Client: What surface does this binder cover? Its target is a fibrinogen C-terminal domain-containing protein from Eumetazoa.

Target sequence: MYVFCDMQTDQGGWIVIQKRIDGSVGFHRNWNEYKRGFGDKLSDYWLGLDIIHSLTSQGDYTLRIDMEDFAGSVRYAEYNKFVIGDEKDNFRLTVDQYSGDAGDTLRLHNNAQFSTKDRDNDNSRTHCAKSFKGGWWFNRCLHCNLNGEYFSDLSKAPRRQGEGILWSEWKLWEILKRVEMKIRLKIN

Starting binder, a 66-residue minibinder: QKLKKVKLKDEDEVLSFFMNRFVKRIKKNPDLTKEERHKLYDKRMDPIEKHIDSGDYDVEVDLDDQ

Consultant: It covers a patch made mostly of loops. Binder helix 1 lies over the target's F132, R160, Q161 and W173, while helix 2 runs from E169 past H143 to R140 and R125. All structures and outcomes here are computed, not measured. Each trial edits the binder and is compared with the baseline, the best design so far.

Client: What does E35L do, in helix 2?

Consultant: Predicted binding is essentially unchanged, so E35 stays. The glutamate only grazes the target's R107, and leucine finds no lasting contact, so there seems little to lose here.

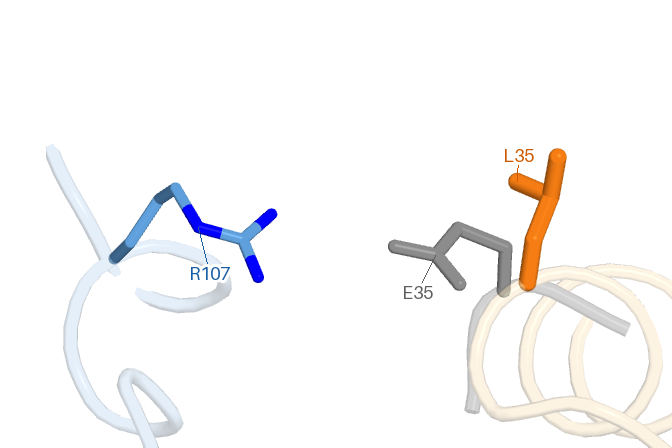
E35L beside target R107, with the old side chain gray, the new one orange and target residues blue. Dashes in these pictures mark polar contacts in a single prediction; the text follows the consensus of the predictions, so the two can differ.

Client: How about D12P, E35Q and E49N together?

Consultant: They come out far behind in the prediction. Binder D12 and E49 form salt bridges with target R160 and R140, and the variant has no reliable placement. Losing those charges could matter, as could proline in helix 1, but the effects cannot be separated.

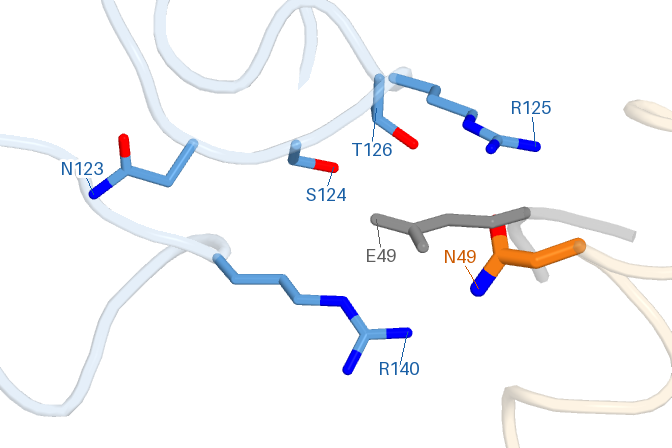
E49N overlaid on the baseline pose, near target S124, R125 and R140.

Client: What about L15Y, V23I and I48L?

Consultant: This variant is less likely to bind, by the model. Binder L15 rests on target F132, V23 on Q161 and W173, and I48 just reaches T126. The new shapes may fit poorly, but the docking is too uncertain to say.

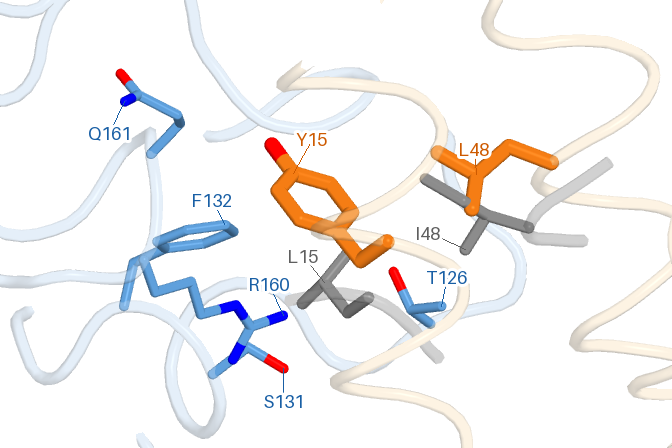
L15Y and I48L with target T126, S131 and F132.

Client: And Y41R, in helix 2?

Consultant: It is predicted to weaken binding. The tyrosine hydrogen-bonds to the target backbone at C141 and L142 and lies against H143 and W173. With arginine, no dependable pose emerges; a flexible, charged chain may be a poor substitute for a ring here.

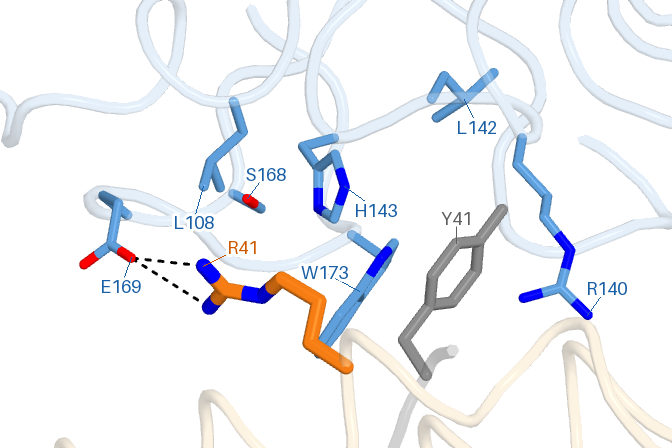
Y41R among target L142, H143 and W173.

Client: How does I52V fare?

Consultant: It scores above the baseline and is carried forward. Isoleucine only brushes target R125 and T126, whereas valine settles against T126. The smaller side chain may let helix 2 sit more snugly on that loop.

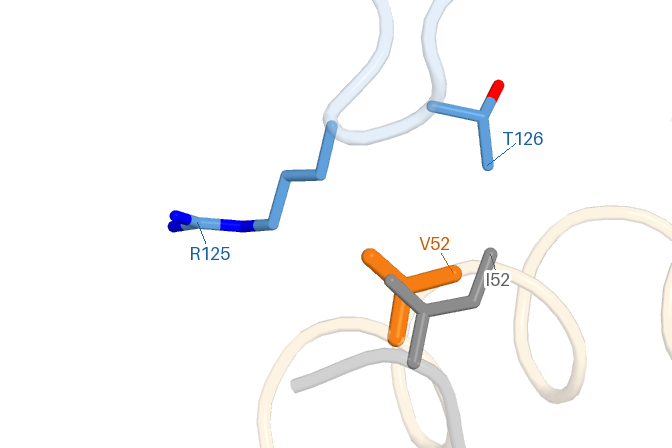
I52V beside target R125 and T126.

Client: What of V52D, at the same position?

Consultant: It is predicted to bind far more weakly, so valine stays. The packing on target T126 gives way to an uncertain pose. Despite nearby R125, this spot seems to prefer a nonpolar group, perhaps because aspartate is costly to shield from water.

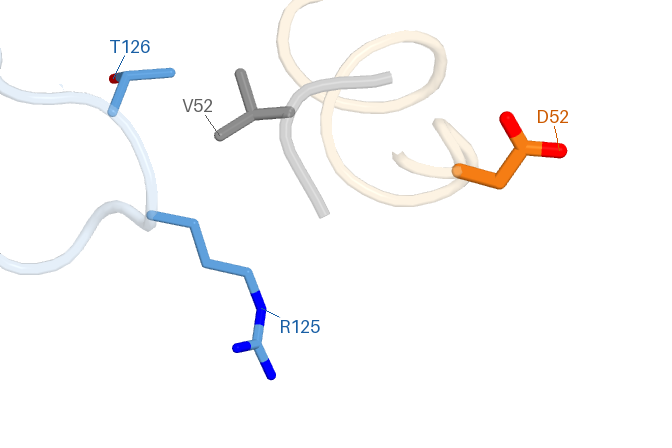
V52D overlaid on the baseline pose, near target R125 and T126.

Client: What happens with S16M, M19F and Y41H?

Consultant: Together they are predicted to strengthen binding, and all three join the baseline. Binder M16 gives up serine's hydrogen bond to target R160 but packs on both R160 and F132. F19 keeps methionine's contacts with F132, Q161 and W173, adding L142 and G162. H41 retains the L142 backbone bond and H143 packing, though tyrosine's other contacts go, as does V52's with T126. Fuller nonpolar packing by helix 1 may explain the gain, but no edit can be credited alone.

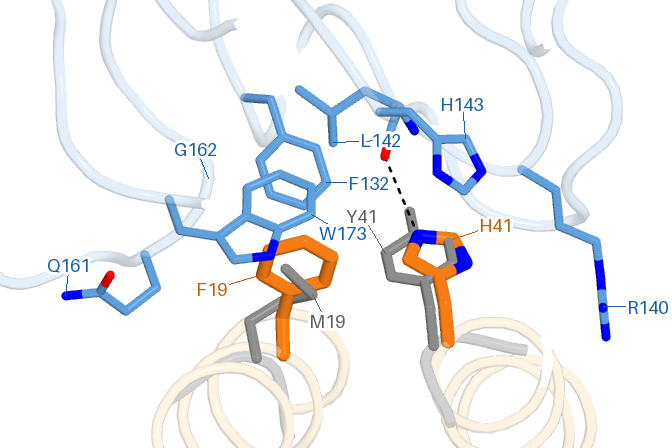
Y41H and M19F with target F132, L142, H143, Q161 and W173.

Client: And K27R with I48V?

Consultant: The pair comes out ahead in the prediction and becomes the baseline. Lysine hardly reaches target Q161, while the longer arginine hydrogen-bonds to it. V48, like isoleucine, only skims T126. Elsewhere, binder H41 regains W173, and D42 and R44 gain polar contacts with R140, while E49 loses some of its hold. Either edit could be responsible.

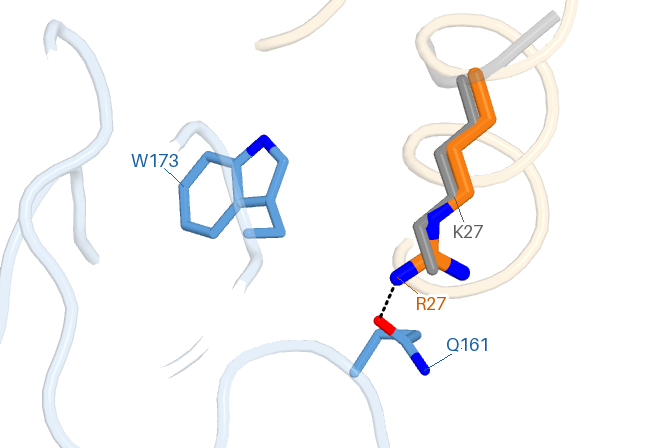
K27R with target Q161 and W173.

Client: How do E11D, F22Y and D64A turn out?

Consultant: They score far below the baseline. The binder shifts, position 22 leaves target W173, and D12 loses its salt bridge to R160. Position 11 loses its faint touch on R125 and T126; loop position 64 has no steady contact either way. Tyrosine's hydroxyl might disturb the aromatic packing, but that edit is not isolated.

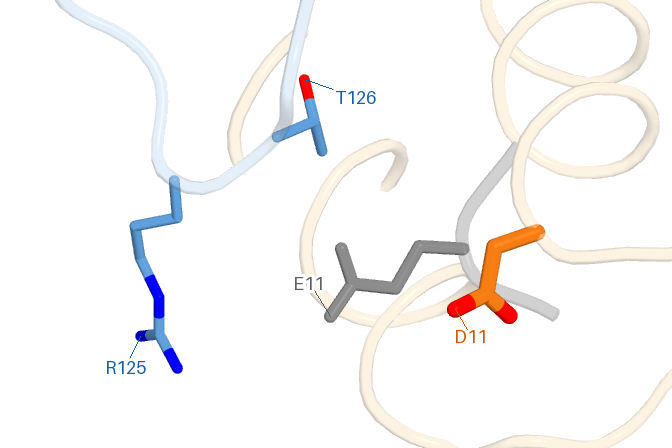
E11D near target R125 and T126.

Client: What does D53W do, in helix 2?

Consultant: It is predicted to bind more weakly. Tryptophan still lies against target R125 but cannot form aspartate's salt bridge, and binder E49 loses its bridge to R140. Charge pairing appears more useful here than bulk.

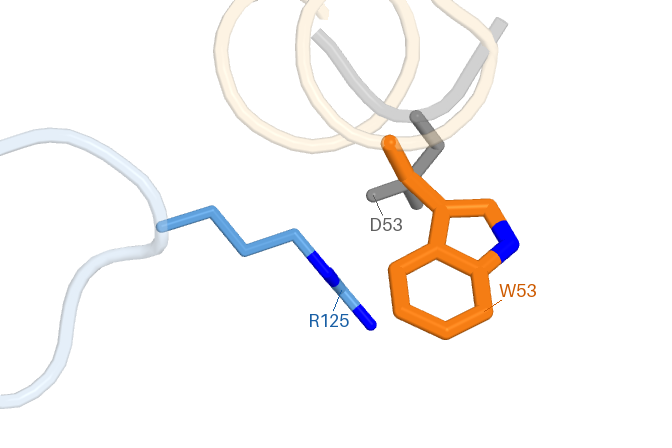
D53W against target R125.

Client: What about N20G, D31S and E49D?

Consultant: By the model, this variant is much less likely to bind, and its position on the target is unresolved. Glycine removes the side chain with which binder N20 packs on target Q161 and bonds to its backbone, and may loosen helix 1. D31 is a loop residue without steady contact, while E49 pairs with R125 and R140. This trial alone cannot apportion the loss.

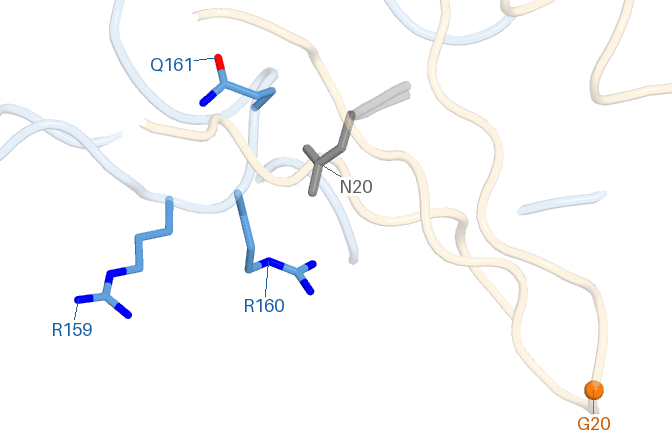
N20G overlaid on the baseline pose, near target R160 and Q161.

Client: And E49D by itself?

Consultant: It scores level with the baseline, which keeps E49. The shorter acid still forms salt bridges with target R125 and R140. That points to N20G or D31S in the previous trial, with N20G more plausible given its contacts.

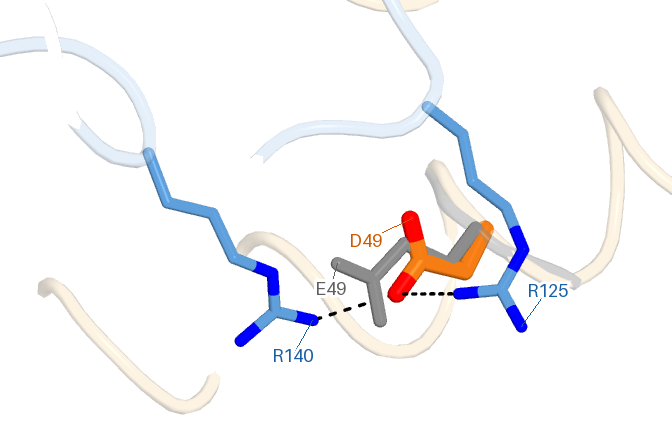
E49D with target R125 and R140.

Client: How does F18L fare, in helix 1?

Consultant: It comes out behind in the prediction. Neither side chain steadily touches the target, so direct contacts do not explain this. Binder L15, R44 and E49 lose contacts, suggesting that the ring may support the binder's own shape.

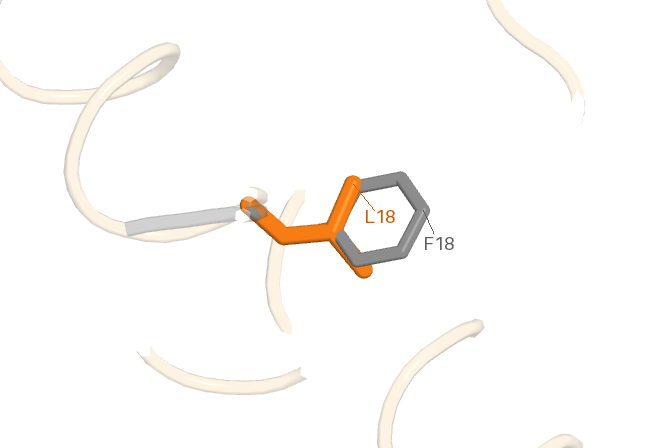
F18L, with no target residue close enough to draw.

Client: What comes of R44M?

Consultant: Predicted binding stays about the same, and R44 remains. Methionine drops arginine's hydrogen bond to the target's R140 backbone, while binder E49 and V52 gain packing. That bond appears dispensable, or its loss is offset.

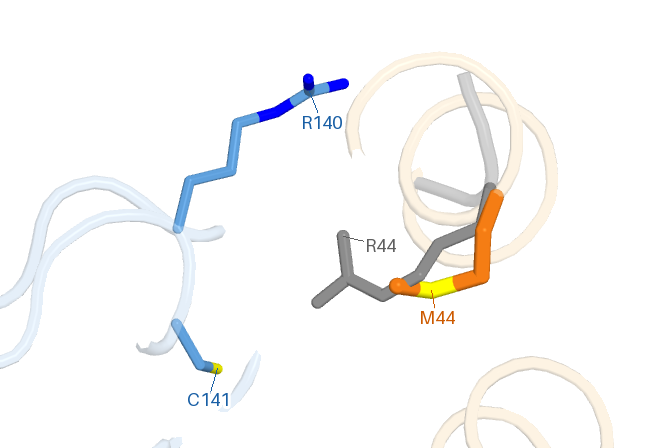
R44M near target R140 and C141.

Client: What about L15Y, N20F and E49F?

Consultant: They are predicted to weaken binding greatly. Large rings replace binder L15 against target F132 and C141, N20 against Q161, and E49 against R125 and R140. Crowding and lost polar bonds are both plausible, but there is no trustworthy pose to inspect.

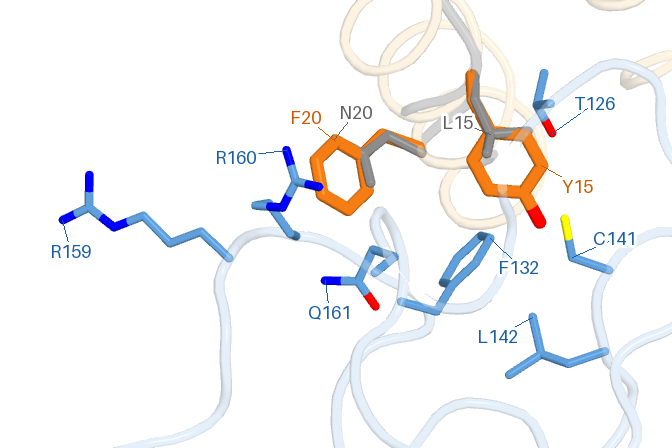
L15Y and N20F overlaid on the baseline pose, near target F132, C141 and Q161.

Client: And M16T?

Consultant: It falls far behind in the prediction. Threonine hydrogen-bonds to target R160, as the original serine does, but loses methionine's packing on F132. Binder H41, D42 and R44 lose contacts too. Reaching F132 seems to matter more than that hydrogen bond.

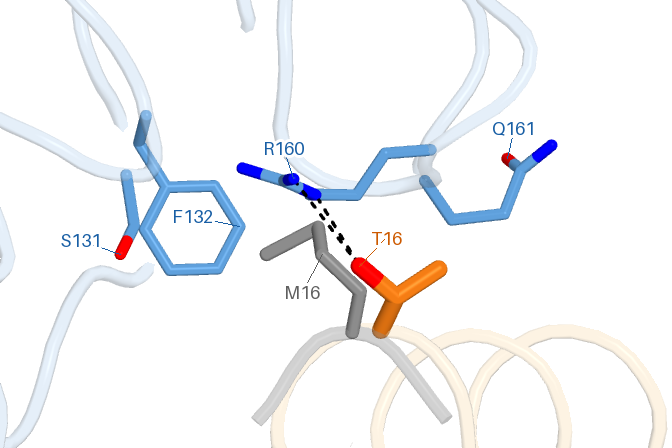
M16T with target F132 and R160.

Client: How do D12E and E49D fare together?

Consultant: The pair scores below the baseline. Both acids keep their salt bridges, but binder E12 only packs on target S131 where aspartate hydrogen-bonds, and H41 loses its hold on L142 and W173. Since E49D alone makes little difference, the longer side chain at 12 is the likelier cause.

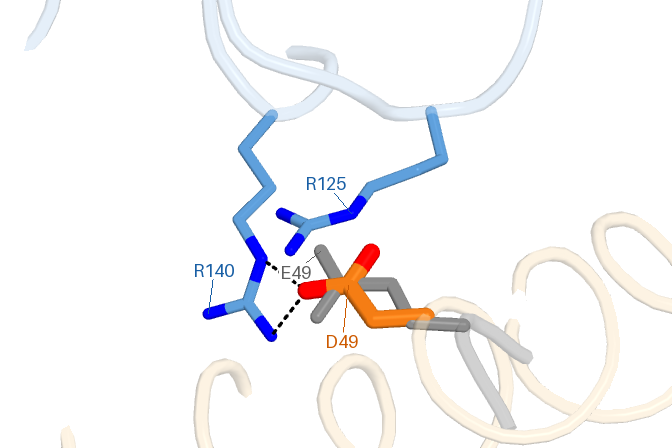
E49D beside target R125 and R140.

Client: Which design is best overall?

Consultant: The one carrying S16M, M19F, K27R, Y41H, I48V and I52V. It is predicted to bind far more tightly than the start, with a confidently modelled interface.

Final sequence: QKLKKVKLKDEDEVLMFFFNRFVKRIRKNPDLTKEERHKLHDKRMDPVEKHVDSGDYDVEVDLDDQ

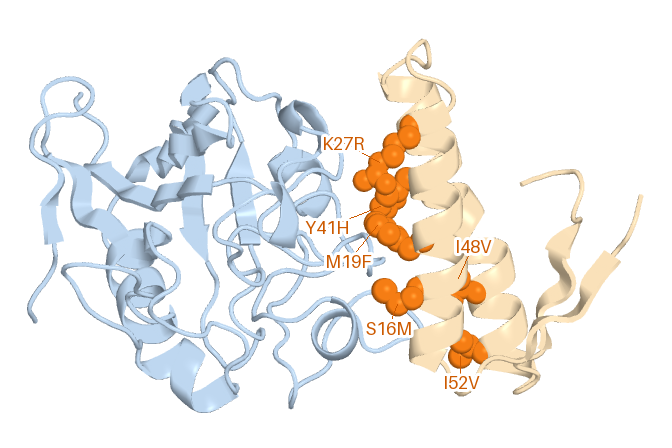
The final complex, with the target pale blue, the binder pale orange and side chains changed from the start as orange spheres.

Client: So what does this target want from a binder?

Consultant: The predictions favor a nonpolar center with polar edges. On helix 1, binder L15, M16, F19, F22 and V23 cover the target surface from F132 to W173, with methionine clearly preferred to threonine at 16. Binder N20 and R27 hydrogen-bond to target Q161, and F18 seems to help indirectly. On helix 2, a ring at 41 that can bond to the target's L142 backbone is favored, as is a small nonpolar residue at 52, while H38 bonds to target E169.

Acids meet the target's arginines: binder D12 at R160, D42 and D46 at R140, either acid at 49 between R125 and R140, and D53 at R125. Positions 35 and 44 tolerate the nonpolar replacements tried.

The predictions argue against arginine at 41, aspartate at 52, tryptophan at 53, leucine at 18 and probably glutamate at 12. Proline at 12, tyrosine at 15 or 22, glycine or phenylalanine at 20, and uncharged residues at 49 also warrant caution, though they appear only in combinations.